Scientist: The target is a peptidyl-prolyl cis-trans isomerase, an enzyme that helps proline peptide bonds switch between cis and trans. The binder covers a largely nonpolar, aromatic patch with polar residues and lysines around it. It is a nanobody, and both chains are numbered sequentially as shown.
Target: MATATFTKVVIKQGTGEPVQTGRSITVHALGQQLVDGKKVKFWSTKDPGQKAFTYQAGMGKVIRGWDDGCMTMRVGETAELTIPGKYGYPDGLSAWSIARNATLVFEIEILSQK
Starting binder: QVQLVESGGGLVQTGDSLRLSCAASGRTDSIEAMGWFRQAPGKERELVAAILLSVGRTYYADFAKGRFTISRDNAKNMLYLRMSSLKPEDTAVYYCAADENSLFFEYARSIDYWGQGTQVTVSS

Modelled complex:
């Protein structure tokens, strides 16, 4: 049985369009990894020098758990996506101190879709 | 669009040093990360080194640590890779890469812009 690529908790319901494959979406995101069961931040689009992130949804442009999770969301929605390491960075990501096979927790707000 | 043009590749001997250059042009104001990837024959393209422009952070693949240095000249829109203590296993086509997102830079599928590549060949 395949493990789910993400689990989701809705923080704020969206009233806009569902995210659609091939469309560009712009998001704010907070990235955390679980270390001994505790969320440890590694990155956010709101950090100094960062900005809202735009990408083509459902096209493999981001890690699989993020891409699959955002495809269930609507413009205006904020949700927490928990992503198993297999569908995140199974080998880790040293630039952001993400440990090998870490479970990732992303809080994502869908700002717009064009 | 952003255009990336690599130069500085060539044939060198084991132990030699080499500096690769990448000239960036076009609409570069949206680029948040730049770096170098390499691809040896029959292998997947792999990250060598990256610089996260907005935060000024650099990082390196394990094989590059201690031997390679990435740097940037912001005024000239140039990215450099200084490679020292070269080994035959460093033989590859080296690609300059740029992306509008810094988090996914190590994930090659996410890369927005690629150069044409420059061959580096290290003889025994």
């Amino acid at each position: 049985m395949a493990t789910a690529t993400f689990t989701k908790v809705v923080i704020k319901q969206g009233t806009g369009e569902p995210v659609q494959t091939g469309r560009s979406i712009t998001v704010h995101a907070l990235g955390q990894q679980l270390v001994d069961g505790k969320k440890v931040k590694f990155w956010s689009t709101k950090d100094p020098g960062q900005k809202a992130f735009t990408y083509q949804a459902g096209m493999g442009k981001v890690i699989r758990g993020w891409d699959d999770g955002c495809m269930t969301m609507r413009v205006g929605e904020t949700a927490e996506l928990t992503i198993p390491g297999k569908y995140g960075y199974p080998d880790g990501l040293s630039a952001w101190s993400i440990a090998r096979n870490a479970t990732l927790v992303f809080e994502i707000e869908i700002l717009s879709q064009k | 669009q952003v255009q990336l043009v690599e130069s500085g590749g060539g044939l060198v001997q084991t132990g030699d040093s080499l500096r690769l250059s990448c000239a960036a042009s076009g609409r570069t104001d949206s680029i948040e990360a730049m770096g170098w990837f390499r691809q040896a024959p029959g292998k997947e393209r792999e990250l060598v080194a990256a610089i996260l422009l907005s935060v000024g952070r650099t990082y390196y693949a394990d094989f590059a640590k201690g031997r390679f240095t990435i740097s940037r000249d912001n005024a000239k829109n140039m990215l450099y890779l200084r490679m020292s203590s070269l080994k035959p296993e460093d033989t590859a086509v080296y690609y300059c890469a740029a992306d509008e997102n810094s988090l996914f830079f190590e994930y090659a599928r996410s890369i927005d812009y690629w150069g044409q590549g420059t061959q580096v060949t290290v003889s025994s």
Which target residues make up that patch?

Colleague: Phe42, Trp43, Phe53, Trp66 and Phe106 supply much of the aromatic surface, with Val62, Ile63, Tyr89 and Leu93 adding to it. Trp96 and Ala95 lie on a loop, as do the polar Gln50, Lys51 and Lys61. Structures and outcomes alike are computed from how the interface scores; none of it is measured at the bench.

Scientist: The first trial is R57Q/N101R. In the binder's CDR2 an arginine becomes a neutral glutamine, and in CDR3 an asparagine becomes a charged arginine. How does the pair do?

Colleague: It is inferior by the score, so the start stays the reference. Neither the old nor the new side chains have a placement reliable enough to read contacts from, so the loss stays unexplained and can't be pinned on either swap.

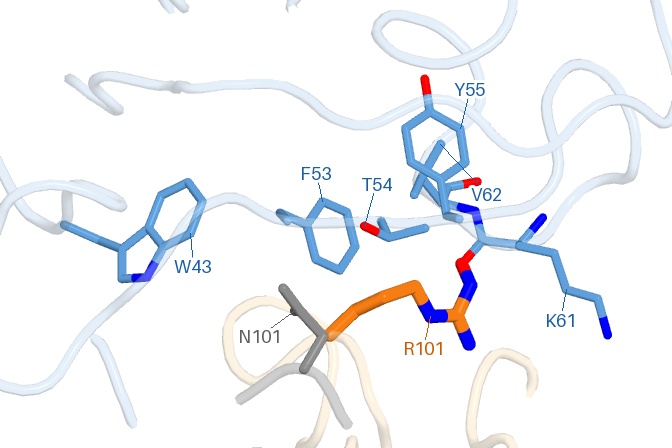
N101R, with the old side chain in gray, the new one in orange and target residues including Phe53, Thr54 and Lys61 in blue. Only one of the repeated predictions is pictured each time, with dashes for its possible hydrogen bonds; only those that persist from model to model count as bonds in the text.

Scientist: Next is R57W/F104Y. CDR2 trades a charge for a large aromatic ring, and a CDR3 phenylalanine gains a hydroxyl.

Colleague: This one underperforms in silico, and the reference is unchanged. Again the modelled interface is too uncertain to show what either residue touches before or after, so the contacts offer no reason.

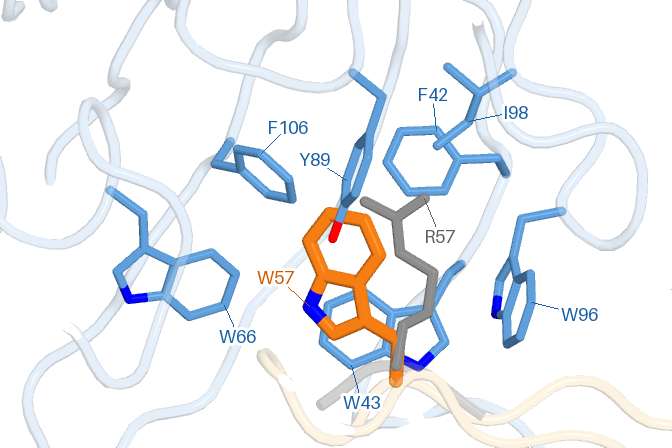
R57W, with the old binder laid onto the new pose and target residues including Trp43, Trp66 and Trp96 drawn.

Scientist: Now Y107L alone, in CDR3: a tyrosine gives way to a smaller, wholly nonpolar leucine.

Colleague: A predicted gain, and Y107L is carried forward in the new reference. Tyr107 had no dependable placement, whereas Leu107 rests against the target's Val62 and Ile63. A plausible reason is that a nonpolar side chain suits these two nonpolar neighbors.

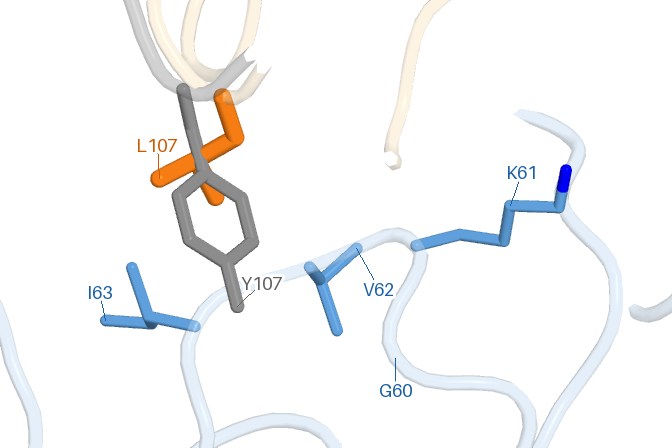
Y107L, drawn with the target's Gly60, Lys61, Val62 and Ile63.

Scientist: On that reference, Y59R puts a long, positively charged side chain in CDR2 where a tyrosine was.

Colleague: A predicted loss, so Tyr59 stays. Tyr59 sits on the target's Ala95; Arg59 shifts to Leu93. Elsewhere, binder Glu100 gains a salt bridge with Lys51, but binder Leu52 loses its contact with Trp96. Perhaps a charged group is simply a poor match for nonpolar Leu93.

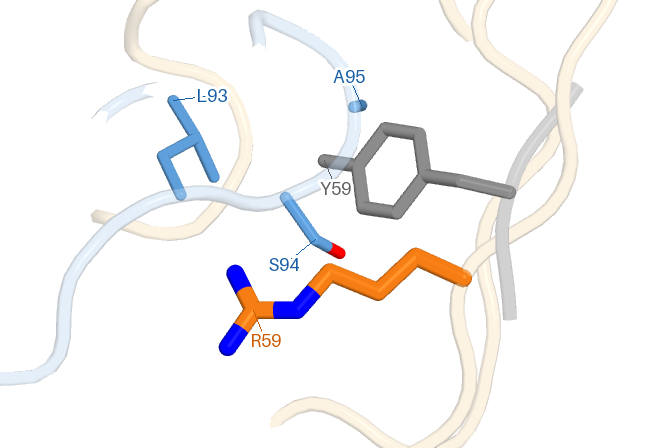
Y59R, drawn with the target's Leu93, Ser94 and Ala95.

Scientist: What about F104V, which keeps CDR3 position 104 nonpolar but removes the ring?

Colleague: It is far inferior by the score, and Phe104 is kept. In the reference that ring packs against Phe53, Val62, Ile63 and Trp66 of the target. Val104 has no trustworthy placement at all. Valine is probably too small to cover the same surface.

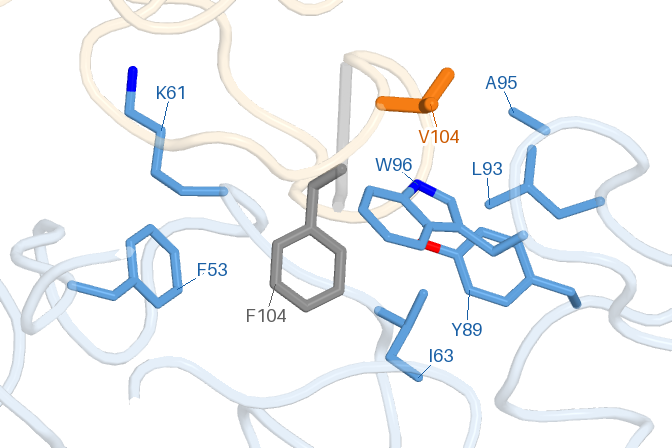
F104V, with the variant laid onto the earlier design's pose and target residues including Phe53, Ile63 and Tyr89 drawn.

Scientist: S110Q, near the end of CDR3, swaps a small polar residue for a longer polar one.

Colleague: The result is a large predicted loss, and the reference holds. Ser110 lies against the target's Lys61, while Gln110 can't be placed with confidence. Both residues are polar and uncharged, so the extra size is the likelier problem.

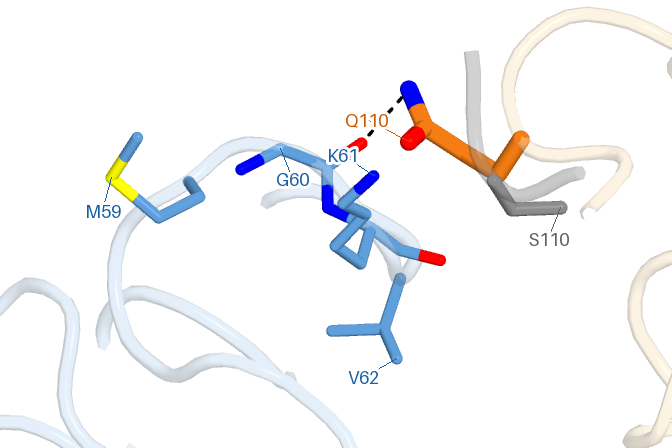
S110Q, drawn with the target's Met59, Gly60, Lys61 and Val62.

Scientist: E32N/S102E pairs a CDR1 swap that removes a negative charge with a CDR3 swap that adds one.

Colleague: The pair outperforms the reference in silico, and both swaps are carried forward. Glu32 made only slight contact with Gly49 and Lys51, and Asn32 keeps a slight one with Gly49. Position 102 changes more: Ser102 only grazed Gln50 and Trp96, but Glu102 hydrogen-bonds to Gln50 and packs on Trp96. Glu100 also packs on Lys51 and forms a salt bridge with it, though Arg109 loses a hydrogen bond to the backbone of Met59. The longer, acidic Glu102 may explain part of the gain, but the swaps aren't tested separately.

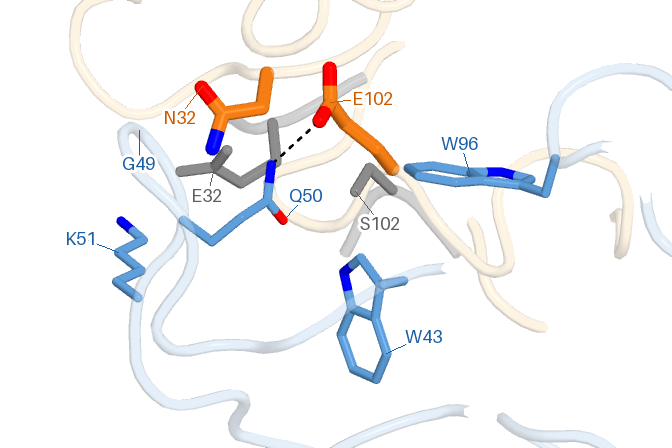
S102E and E32N, drawn with target residues including Gly49, Gln50, Lys51 and Trp96.

Scientist: With those in place, Y59F/F104Y removes a hydroxyl in CDR2 and adds one in CDR3.

Colleague: Together they are far inferior by the score, so neither is kept. Tyr59 had packed on Ala95, and Phe104 on Phe53, Val62, Ile63 and Trp66; after the swaps, neither side chain has a reliable position. One possible reason is the polar hydroxyl brought to the nonpolar surroundings of position 104, but this pair can't separate the two effects.

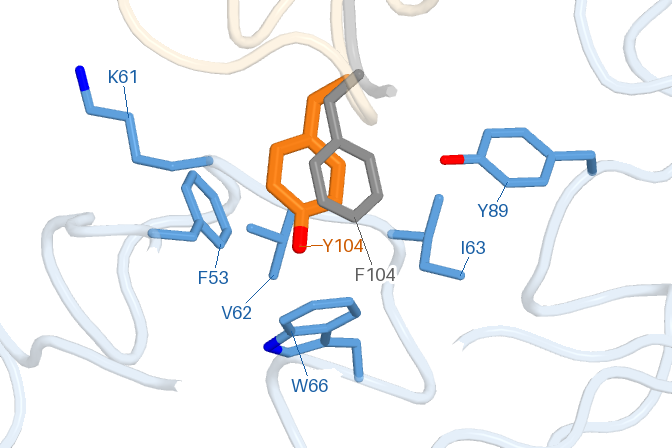
F104Y, drawn with target residues including Phe53, Val62, Ile63 and Trp66.

Scientist: Y59F returns, now with S110T, which adds a methyl group in CDR3.

Colleague: Another large predicted loss, leaving the reference as it was. Phe59 still packs on Ala95 and Thr110 still packs on Lys61, just as Tyr59 and Ser110 did. The recorded change is elsewhere: Leu107 loses its contact with Ile63. That seems a thin explanation for so large a drop, and neither swap can be blamed alone.

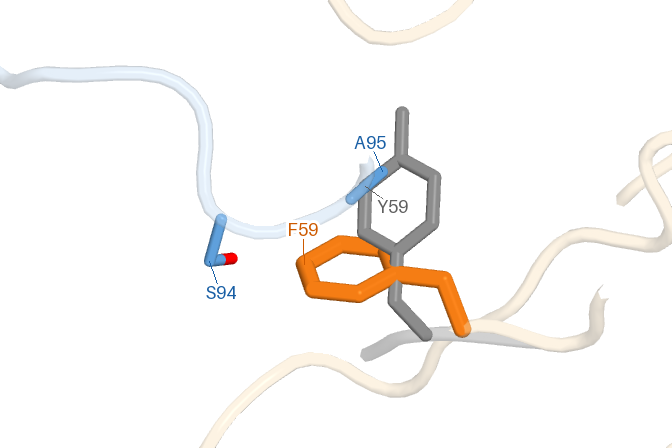
Y59F, drawn with the target's Ser94 and Ala95.

Scientist: L52S in CDR2 replaces a nonpolar side chain with a small polar one.

Colleague: It underperforms by a wide margin in silico, and Leu52 stays. Leu52 packs on Trp96; Ser52 has no confident placement. Serine likely offers too little nonpolar surface for that tryptophan.

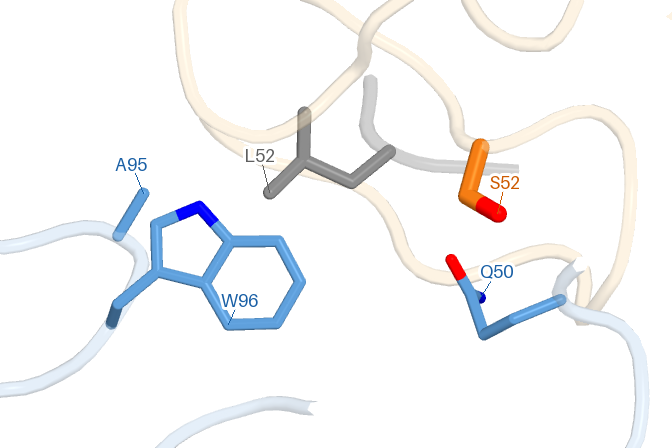
L52S, drawn with the target's Gln50, Ala95 and Trp96.

Scientist: N101Q in CDR3 keeps the amide but lengthens the side chain.

Colleague: It is level with the reference by the score, so Asn101 is retained. Both Asn101 and Gln101 pack on the target's Phe53, and Tyr59 picks up a contact with Leu93. The shared amide chemistry probably makes this a mild change.

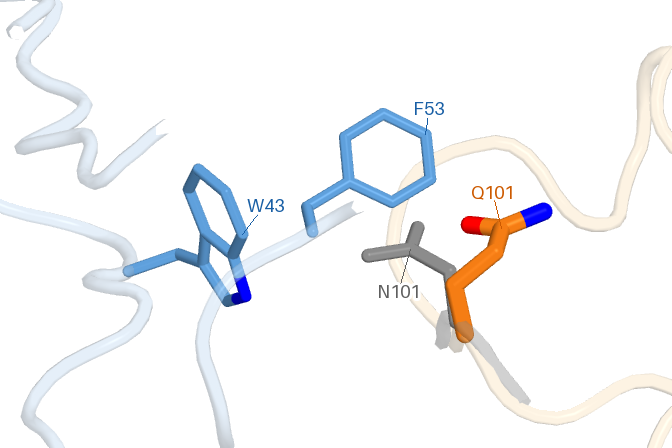
N101Q, drawn with the target's Trp43 and Phe53.

Scientist: F104Y now comes by itself, so its effect can be read alone.

Colleague: It brings a large predicted loss, and Phe104 remains. The phenylalanine's contacts with Phe53, Val62, Ile63 and Trp66 give way to a tyrosine with no dependable placement. The added hydroxyl is the only chemical difference, so its polarity or bulk is the likely cause.

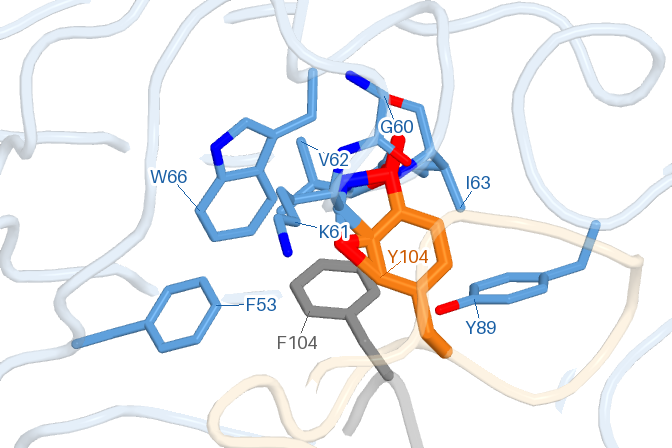
F104Y on its own, drawn with target residues including Phe53, Val62, Ile63, Trp66 and Tyr89.

Scientist: E106D in CDR3 keeps the negative charge on a shorter side chain.

Colleague: This swap is superior by the score and joins the reference. Glu106 packs on Tyr89 and Leu93; Asp106 keeps both contacts and adds a hydrogen bond to Tyr89. The backbone of Ser30 gains a hydrogen bond to Lys51, and Asn101 gains one to the backbone of Thr54. In exchange, Glu100 no longer packs on Lys51, and Leu103 loses a backbone hydrogen bond to Tyr89. The shorter acid seems to suit the polar side of Tyr89 better.

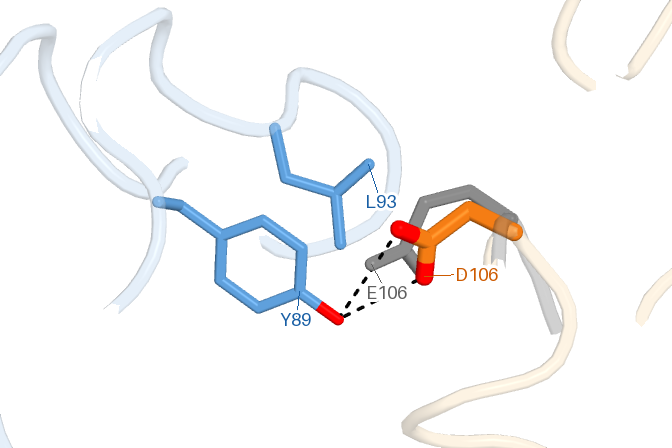
E106D, drawn with the target's Tyr89 and Leu93.

Scientist: E102F exchanges the CDR3 acid at 102 for an aromatic ring.

Colleague: It falls far behind the reference in silico, and Glu102 is kept. Phe102 still packs on Trp96 but loses the hydrogen bond to Gln50, which a phenylalanine side chain can't replace. Leu52 and Val55 also come away from Trp96, and Arg57 loses its hydrogen bond to the backbone of Ala95. New contacts from Asn32 to the Gly49 backbone, Leu103 to Trp66 and Arg109 to Gly60 don't make up for this in the score.

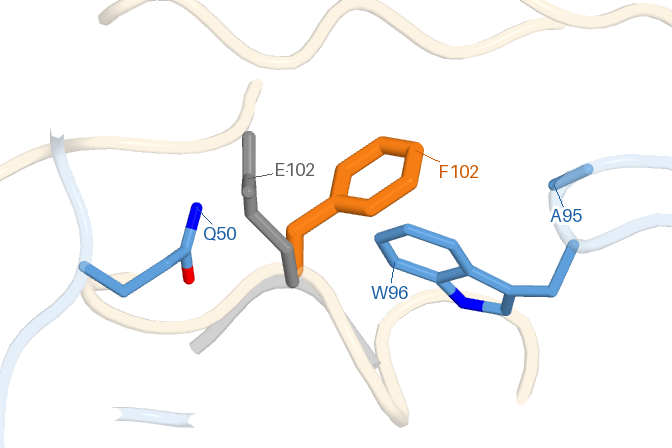
E102F, drawn with the target's Gln50, Ala95 and Trp96.

Scientist: L103H puts a polar, aromatic histidine in place of a CDR3 leucine.

Colleague: A large predicted loss, with Leu103 retained. Leu103 packs among Trp43, Trp96 and Phe106, whereas His103 can't be placed reliably. Histidine's polarity is a likely mismatch for such nonpolar company.

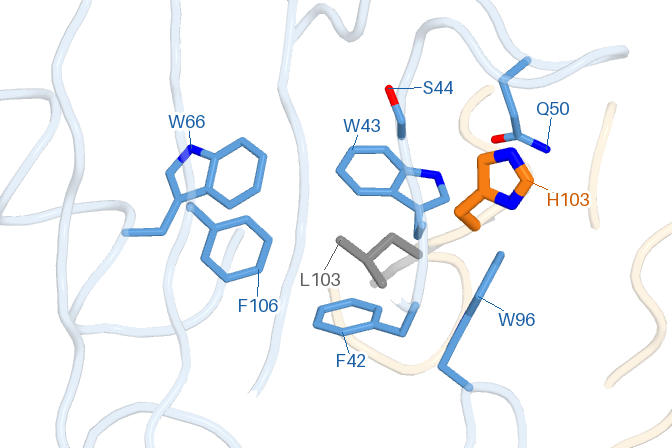
L103H, with the variant laid onto the earlier design's pose and target residues including Trp43, Trp96 and Phe106 drawn.

Scientist: N101H/F104Q changes two CDR3 positions, an amide to a ring and a ring to an amide.

Colleague: The pair is inferior by a large margin on the score, and the reference stands. Asn101 packs on Phe53 and hydrogen-bonds to the backbone of Thr54; Phe104 packs on Phe53, Val62, Ile63, Trp66 and Tyr89. Neither replacement has a confident placement. Polar glutamine is a doubtful substitute for that buried-looking ring, though the share due to N101H is unknown.

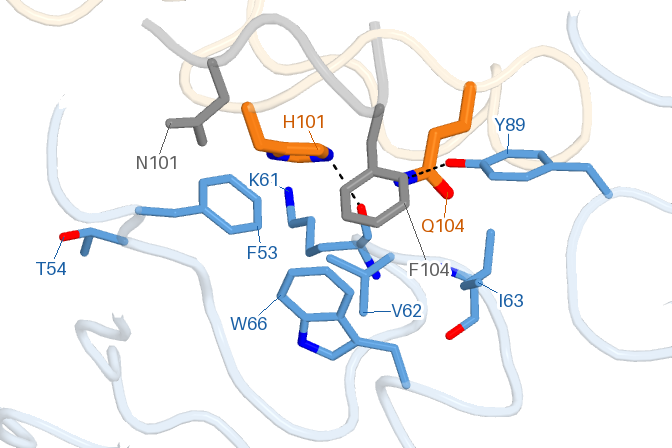
F104Q and N101H, drawn with target residues including Phe53, Thr54, Ile63 and Trp66.

Scientist: N101A cuts the same asparagine back to a methyl group.

Colleague: On its own it gives a large predicted loss, so Asn101 stays. The contact with Phe53 and the hydrogen bond to the Thr54 backbone are both gone from the confident picture. Alanine is small and has no polar side-chain group to replace them.

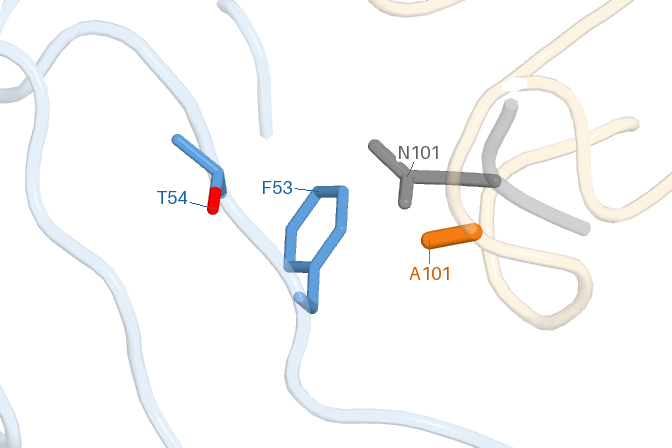
N101A, drawn with the target's Phe53 and Thr54.

Scientist: Which design is best overall, then?

Colleague: The reference carrying Y107L, E32N/S102E and E106D, which shows a large predicted gain over the start.
Final binder: QVQLVESGGGLVQTGDSLRLSCAASGRTDSINAMGWFRQAPGKERELVAAILLSVGRTYYADFAKGRFTISRDNAKNMLYLRMSSLKPEDTAVYYCAADENELFFDLARSIDYWGQGTQVTVSS

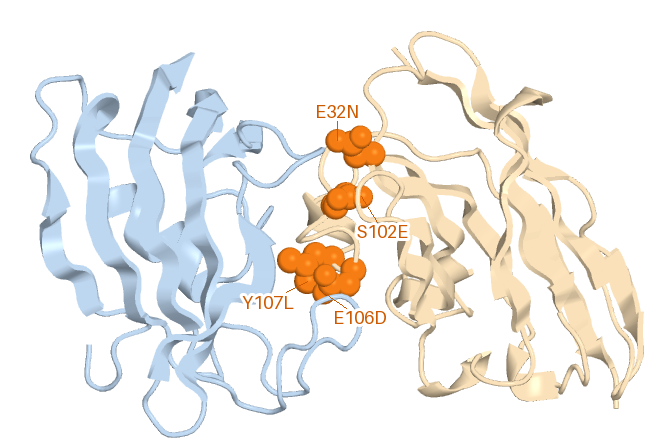
The whole final complex, with the target in pale blue, the binder in pale orange and the side chains that differ from the start as orange spheres.

Scientist: What does this target want from a binder?

Colleague: The predictions favor a nonpolar CDR3 core. Position 104 wants phenylalanine: valine and tyrosine each fail alone by the score, and glutamine fails in a pair. Leucine is favored at 103 against the aromatic cluster, at 107 against Val62 and Ile63, and at 52 against Trp96; histidine at 103 and serine at 52 are best avoided.

Around that core, polar groups need to be specific. Glutamate at 102 can reach Gln50 while covering Trp96, and phenylalanine there scores far worse. Aspartate at 106 is preferred to glutamate beside Tyr89. At 101, an amide is favored: asparagine and glutamine score alike, while alanine does badly.

Other positions call for more caution. Arginine is disfavored at 59, but phenylalanine there is tested only in pairs. At 110, small serine is preferred to glutamine, with threonine unresolved. Arg57 contacts Trp96 and the Ala95 backbone in the final model, yet its replacements are never isolated, and neither is E32N. Whether any of these designs really binds remains unknown.